The target is a UbiC transcription regulator-associated domain protein from Bacillota. Its site centred on an exposed β-strand, available for backbone pairing, and the largely hydrophobic surface beside it.

Target sequence: MKALGENQEHEEMQNPLYLQLIDKLIERIGGMNVNDRLPSERDLCVIYQVSRTTVRQAMYELELNGYVTKIQGSGTYVSKPNETKQDLADYYSFTKQTKAMGKSPKTKTLEFRVENSNKSTQEKMKLAEGTKVIRFVRVRLADDVPMMLETTYLPYTEFESLKKRDLSVQPLYDIFENVYHKKVSRVVEQFSASNLTQKQSDIMEVSVNMACLKVTRFSYDVKGNIIEMTHSLVRPDQYVYQTEIKIEE

Starting minibinder, 93 residues: HDSSRDDQRRLIRLIIRVVIRRILNILRRRAKRNGGSSRRWRRLLRRILLRLRRALDDSDPDSDSAVIITLEHWFDRNDGDPDVFVIAYRPPR

Here is the predicted structure of the unmutated complex.
Amino acid sequence: MKALGENQEHEEMQNPLYLQLIDKLIERIGGMNVNDRLPSERDLCVIYQVSRTTVRQAMYELELNGYVTKIQGSGTYVSKPNETKQDLADYYSFTKQTKAMGKSPKTKTLEFRVENSNKSTQEKMKLAEGTKVIRFVRVRLADDVPMMLETTYLPYTEFESLKKRDLSVQPLYDIFENVYHKKVSRVVEQFSASNLTQKQSDIMEVSVNMACLKVTRFSYDVKGNIIEMTHSLVRPDQYVYQTEIKIEE
Amino acid sequence: HDSSRDDQRRLIRLIIRVVIRRILNILRRRAKRNGGSSRRWRRLLRRILLRLRRALDDSDPDSDSAVIITLEHWFDRNDGDPDVFVIAYRPPR
């Protein structure tokens, strides 16, 4: 069977009812107080004219992200707001996120060197030809399980005094701000699928056949100058879990 | 019955779920700080969700770089509430 209707309108109308429901429910919750009771799932099906599966899917996502709490036998309630007022730079910190999961973070720096940038790095970071970069490779672990493999590039002239040992003292974003007075103003992240090389799969302790989440991050200061570019290869089963953990504590 | 198409679609769905959950967390924190200014953030969320779903529908399981989802986040801006942008596209060749 094929939905042969006109692509433009039907593709938009077939696009995800549960995502549309999430939007509508966030709007509804925004008009409510903490601990107010939401309509039952059956009532939500009627109100929004969607299937039970759609309601359950939307409610599952809202509960995971702390918008609602289910109390068995009583109903679903608007959640108490997250009280954490974390620095936005901490939002991207592996160490803080792993501790929030109740796990012990560990980082091993596998490589650290100053080198001439290649053309790919020059294009992505918009560096002049011949610009030197500091390049380092880290494997990040949670309870001794490799979670991600990161390759980071920094402009050398901005970070000349940086040493390998400094990476063990504090998170990278804290080094930027506290030591080099580089305040991150804009972050761009690119998410894609990638396969691991054999070397990468050995470091990550996974099969080469496992598809991996690739995240490329660019951080810029208030003047629009690049502070860092980081390529992260992340276990898909661990990355999703890690990004869902509350950032309180 | 294990098709590589099924595996690629599964991974793209995972990426979209990760991005959605990241955005929901950001919206929750921003809504708390801004009080009633949630209308702009909800409009942004709707636009983002439509683009992400379209990326899933357009994916080619035979292409390693069929879809790139870009999330741009501005910190500590004085120029307004919505400071998260998402672009989903298929890179050329």

Initially, the binder's first strand and the following loop ran along target Ser185 to Phe191, while its first helix covered target Phe191, Leu213 and Pro236 and continued past Tyr91. All structures and outcomes here were computed, and none was measured in a laboratory.

The first substitution, p.Trp74Glu, replaced a strand tryptophan that lay against target Arg186. Taken alone, it was predicted to bind probably less tightly than the starting design, which remained the reference (the best design so far). The variant could not be placed reliably. Glutamate might have paired with the arginine, but the broad indole surface may have been more useful than a complementary charge.

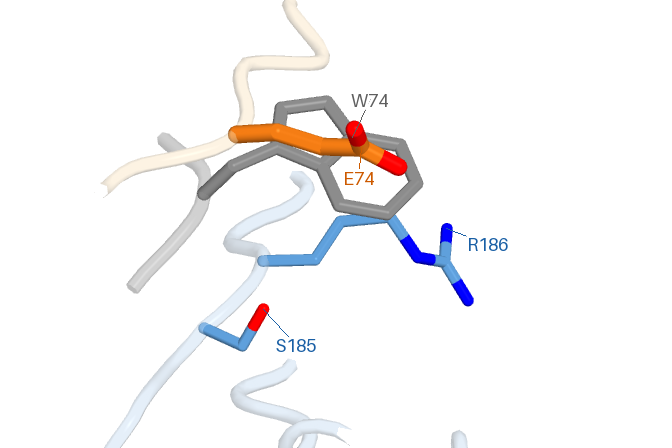
The p.Trp74Glu site, with the old side chain gray, the new one orange, and target Ser185 and Arg186 blue. Only one of the repeated predictions is pictured each time, with dashes for its possible hydrogen bonds; the discussion ignores those that don't recur across predictions.

In the first helix, p.Val18Ile enlarged a valine that touched target Phe191 and Tyr239. This variant was expected to bind more tightly and became the reference. Isoleucine kept both aromatic partners, while binder Arg21 lost its contact with target Asn65. The extra carbon plausibly filled the space against the rings more completely.

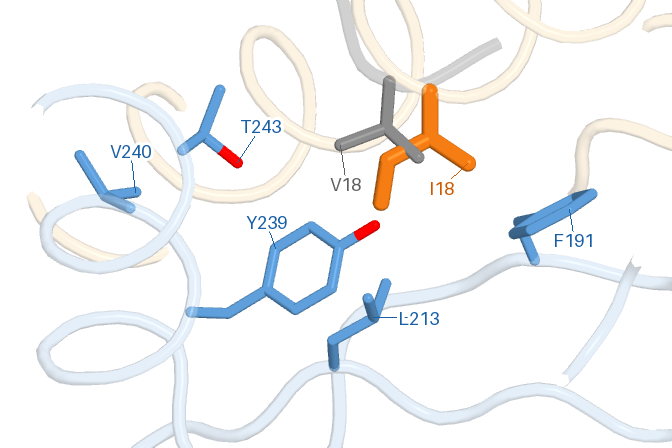
p.Val18Ile beside target Phe191, Leu213 and Tyr239.

The pair p.Leu49Gly + p.Phe75Trp altered a second-helix leucine resting on target Leu19 and a loop phenylalanine contacting target Leu88, Ser185 and Val187. In the prediction it appeared to impair binding, and it was dropped. No dependable arrangement of the complex emerged. Glycine could have loosened the helix, or tryptophan could have crowded the loop's site, but the effects were not separable.

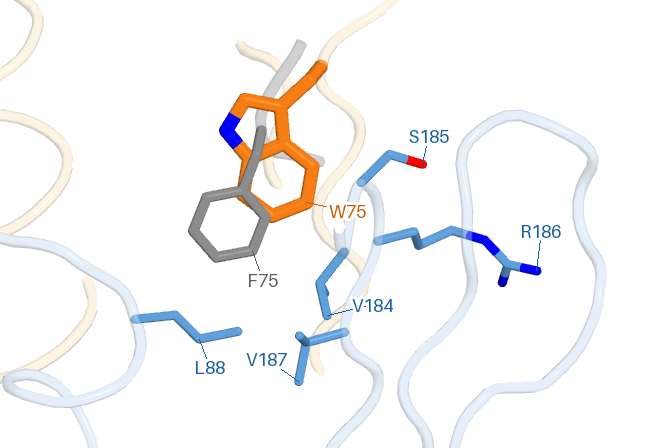
p.Phe75Trp overlaid on the earlier pose, with target Leu88, Ser185 and Val187.

With p.Leu71Ala, the side chain was shortened at a strand position whose backbone hydrogen-bonded to that of target Glu189. On its own, this gave far weaker predicted binding than the reference and was not kept. The binder's position became uncertain. Since alanine can make the same backbone bond, the leucine side chain probably helped hold the strand in place.

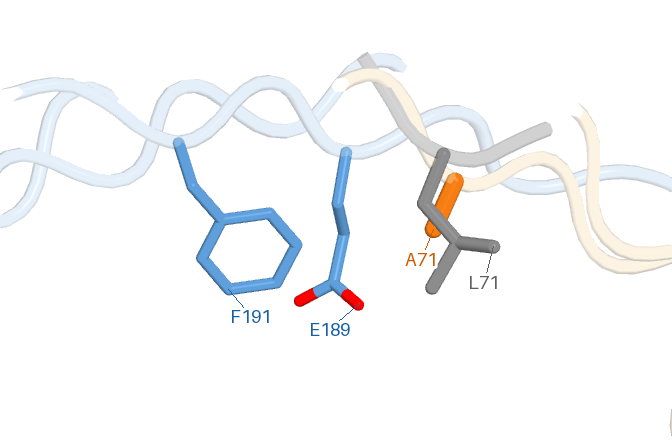
p.Leu71Ala near target Glu189 and Phe191.

The p.Asn25Arg + p.Phe75Ile variant changed a helix asparagine that only grazed target Asn65 and Tyr91, along with the loop phenylalanine on target Leu88, Ser185 and Val187. It was expected to bind more tightly than the reference, and both substitutions were carried forward. The binder shifted, with Arg25 lying against target Tyr91. Its Ile75 met target Leu88, Val184 and Ser185 and retained the backbone bond to Ser185. Arginine's longer reach, isoleucine's compact hydrophobic shape, or both could have supplied the gain.

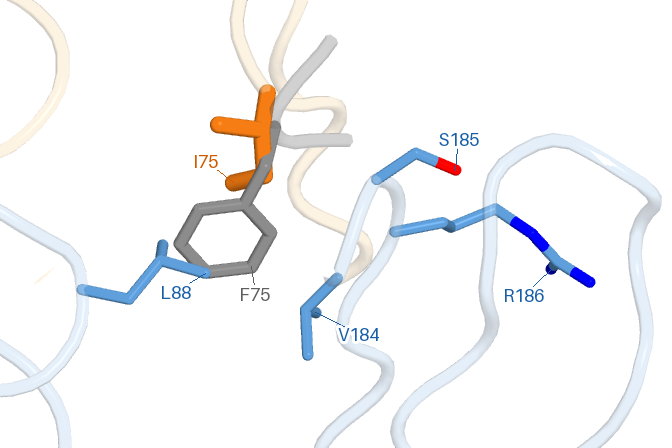
p.Phe75Ile in the new pose, with target Leu88, Val184 and Ser185.

In p.Glu72Lys + p.Asp76Ala, the binder gave up acidic residues that formed salt bridges with target Arg186 and Lys183, respectively. The pair appeared to impair modelled binding severely, and the reference stood. No trustworthy placement was found. Putting lysine opposite arginine while removing both bridges was likely unfavorable, although neither substitution could be blamed individually.

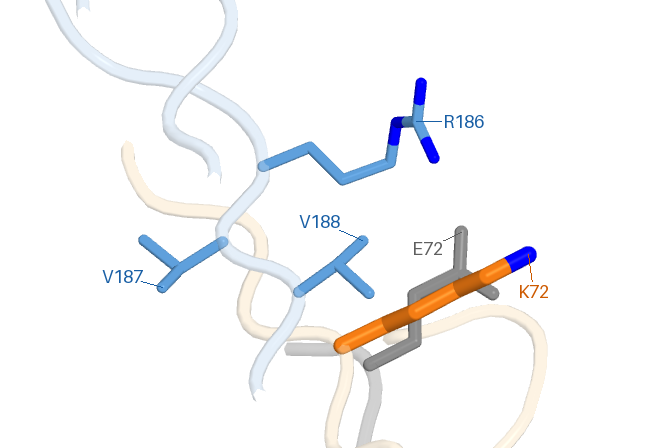
p.Glu72Lys overlaid on the earlier pose, with target Arg186 and Val188.

Next, p.Arg17Ser + p.Ile75Glu replaced a helix arginine touching target Ile247 and the loop isoleucine seated against target Leu88, Val184 and Ser185. Taken together, they were predicted to weaken binding greatly and were discarded. The complex was too uncertain for contacts to be read. A carboxylate in that hydrophobic spot would plausibly be costly, though losing the arginine may also have mattered.

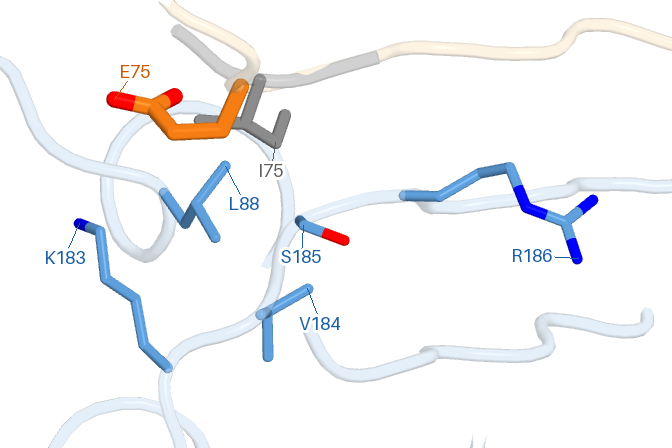
p.Ile75Glu overlaid on the earlier pose, with target Leu88, Lys183 and Val184.

The substitution p.Arg29Leu removed a helix arginine that leaned on target Tyr91. The variant was expected to bind less tightly than the reference and was set aside. Leucine contacted target Leu88 instead, and the binder moved, gaining contacts with target Leu19, Ile22 and Ser79 while its Ile26 left Tyr91. Those additions apparently did not make up for reduced coverage of the tyrosine.

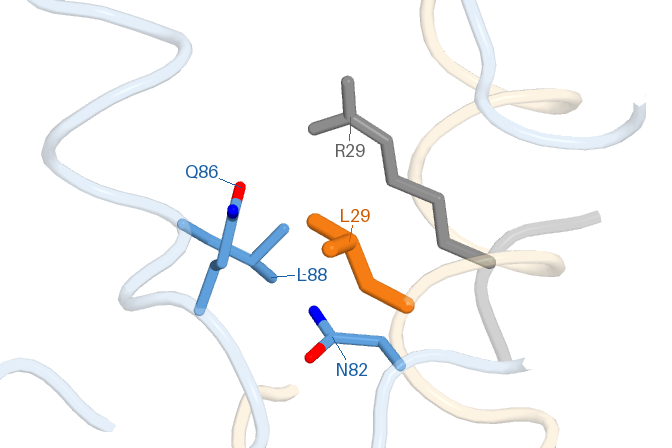
p.Arg29Leu in the new pose, with target Asn82, Gln86 and Leu88.

On the strand, p.Ile68Leu exchanged an isoleucine that only brushed target Gln190, Phe191 and Ser192. It appeared to impair computed binding and was not retained. Leucine settled against Gln190 as the binder shifted. The contacts did not explain the loss, though β-branched residues such as isoleucine generally favor strands.

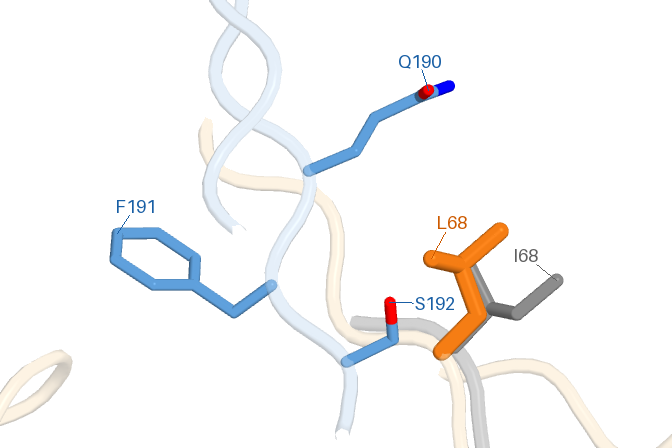
p.Ile68Leu in the new pose, with target Gln190, Phe191 and Ser192.

The same exchange in the first helix, p.Ile26Leu, involved a residue lying against target Tyr91. By itself, it yielded weaker predicted binding, leaving the reference unchanged. Leucine still touched Tyr91, and the repositioned binder added contacts with target Ile22 and Val187. Isoleucine's shape may have suited the ring better, but the contacts offered no clear cause.

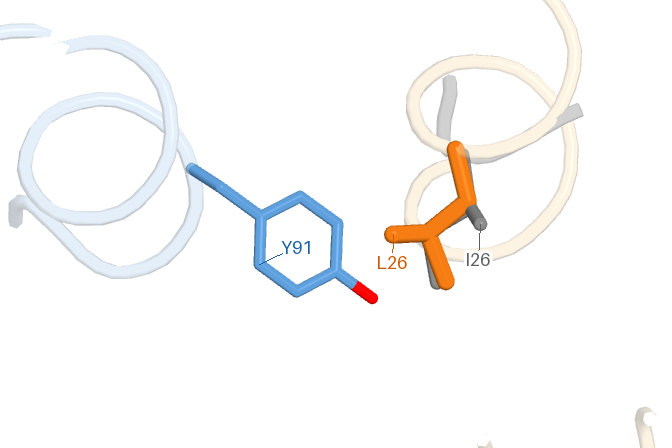
p.Ile26Leu in the new pose, with target Tyr91.

Early in that helix, p.Leu11Pro replaced a leucine nestled among target Ala193, Ala211, Cys212 and Pro236. The variant was expected to bind about as well as the reference and was not adopted. The binder shifted, and proline touched only Ala193. Given proline's tendency to disrupt helices, this tolerance suggested that the leucine's wider packing was dispensable.

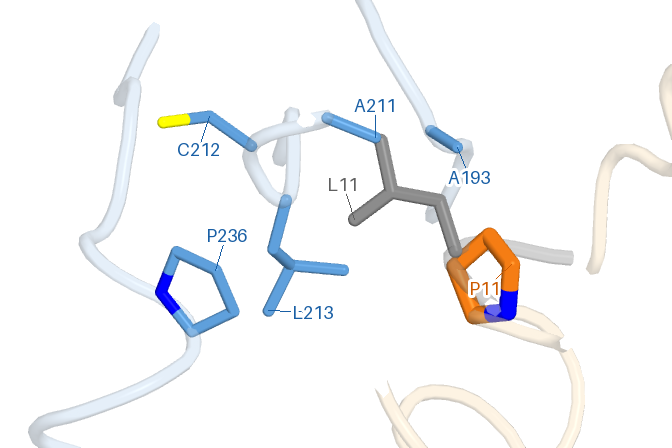
p.Leu11Pro among target Ala193, Ala211, Cys212 and Pro236.

The p.Ile75Gln variant put a neutral polar side chain where isoleucine had met target Leu88, Val184 and Ser185. It appeared to impair binding in the model, so isoleucine stayed. In a shifted complex, glutamine kept the backbone bond to Ser185 and added hydrogen bonds to the target backbone at Gln86 and Leu88, but lost Val184. Hydrophobic fit seemed more valuable here than extra polar bonds.

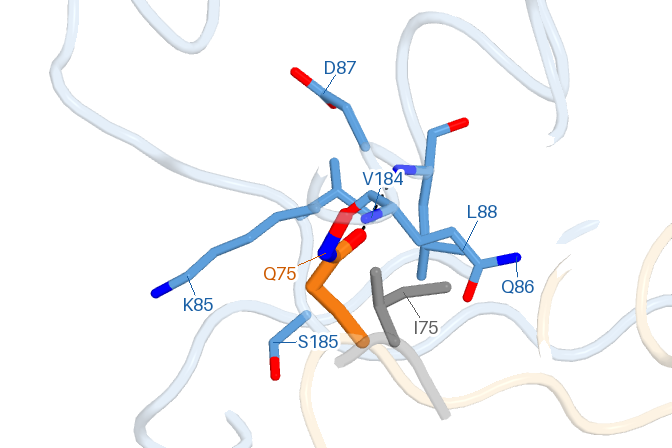
p.Ile75Gln in the new pose, with target Gln86, Leu88, Val184 and Ser185.

With p.His73Leu, the strand lost a histidine that hydrogen-bonded to target Tyr92 and paired through its backbone with target Val187. Taken alone, the variant was predicted to bind far less tightly than the reference and was rejected. The backbone bond survived, but the Tyr92 bond disappeared and the binder moved. Histidine probably provided a directional polar anchor that leucine could not.

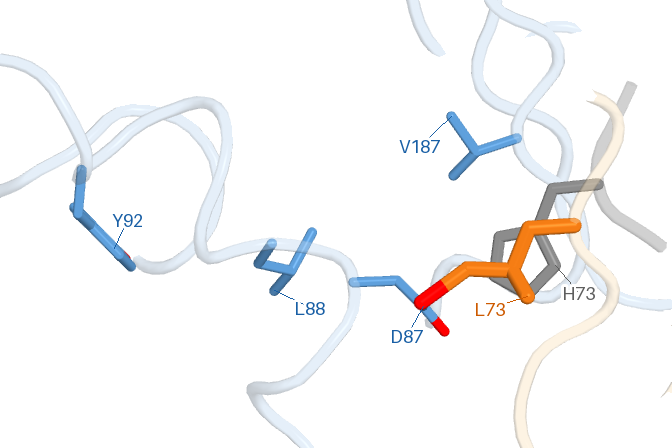
p.His73Leu near target Leu88, Tyr92 and Val187.

In the loop, p.Asp76Asn neutralized the aspartate that formed a salt bridge with target Lys183. The variant was expected to bind far more tightly and became the reference. In the rearranged complex, Asn76 touched target Pro81 and Glu83 and hydrogen-bonded to the target backbone at Gly66, Asn82 and Glu83. Binder Arg30 gained a salt bridge to Glu83 and binder Arg29 reached target Asp90, while binder Glu72 lost contact with target Val188. Removing the negative charge plausibly let the loop approach Glu83, with the amide adding a hydrogen-bond donor.

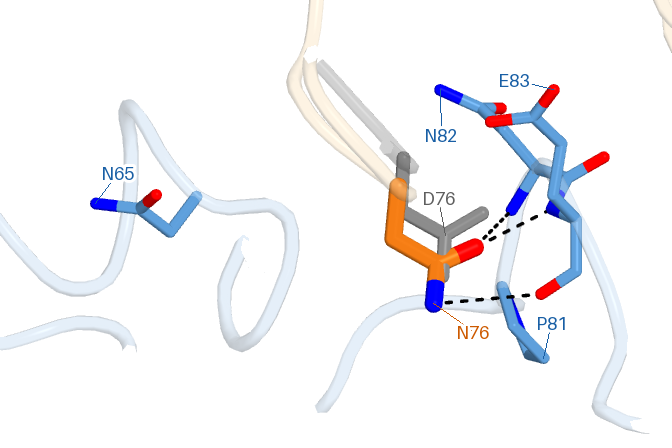
p.Asp76Asn in the new pose, with target Pro81, Asn82 and Glu83.

The substitution p.Leu11Ile changed the branching of the helix leucine, then touching target Ala193, Ala211, Cys212, Leu213 and Pro236. It appeared to impair predicted binding and was not kept. Isoleucine held the same partners, but the binder shifted, and its Arg29 lost a salt bridge to target Asp87 and contact with Tyr91. Since proline had been tolerated in an earlier reference, these distant losses were a likelier cause than a strict need for leucine.

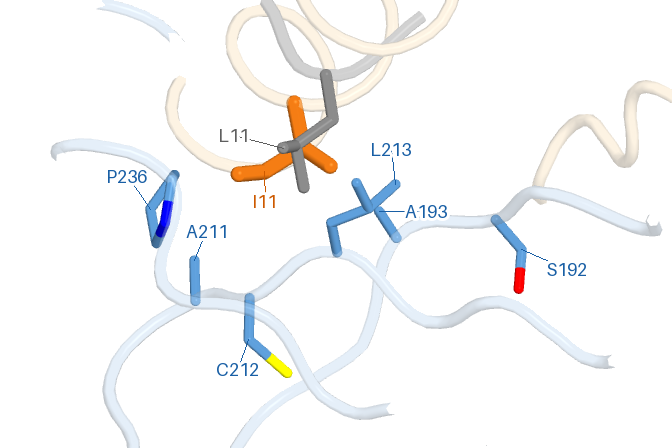
p.Leu11Ile in the new pose, with target Ala193, Ala211, Leu213 and Pro236.

The best design overall was p.Val18Ile + p.Asn25Arg + p.Phe75Ile + p.Asp76Asn, which had a confidently modelled interface and far better predicted binding than the start.

Final sequence: HDSSRDDQRRLIRLIIRIVIRRILRILRRRAKRNGGSSRRWRRLLRRILLRLRRALDDSDPDSDSAVIITLEHWINRNDGDPDVFVIAYRPPR

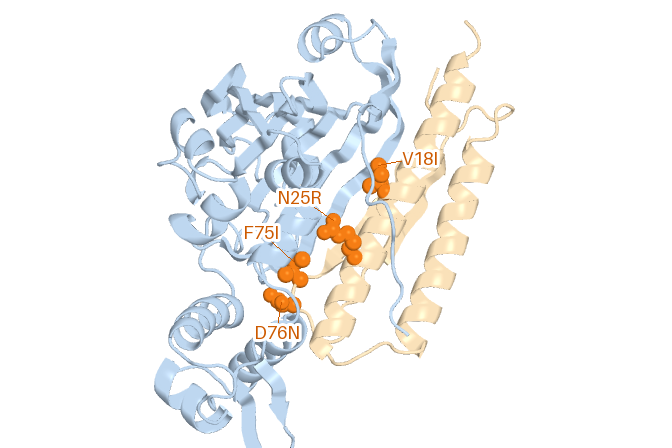
The final complex, with the target pale blue, the binder pale orange, and side chains that differ from the start as orange spheres.

For this target, the predictions favored a binder strand and loop paired along target Ser185 to Phe191. On the binder, that meant β-branched Ile68, a full-sized hydrophobic Leu71, His73 to bond with target Tyr92, and probably Trp74 and acidic Glu72 against target Arg186. The loop fared best with hydrophobic Ile75 between target Leu88 and Val184, and neutral, hydrogen-bonding Asn76 beside target Pro81 to Glu83. In the binder's helix, the predictions favored Ile18 against target Phe191 and Tyr239, Ile26 on target Tyr91, and Arg29 near target Asp87 and Asp90, while Arg25 was supported only as part of a pair. They argued against polar residues at binder position 75, a negative charge at 76, and trimming Leu71 or removing His73's polar side chain. They also argued against treating leucine and isoleucine as interchangeable, since that swap lowered predicted binding at binder positions 11, 26 and 68.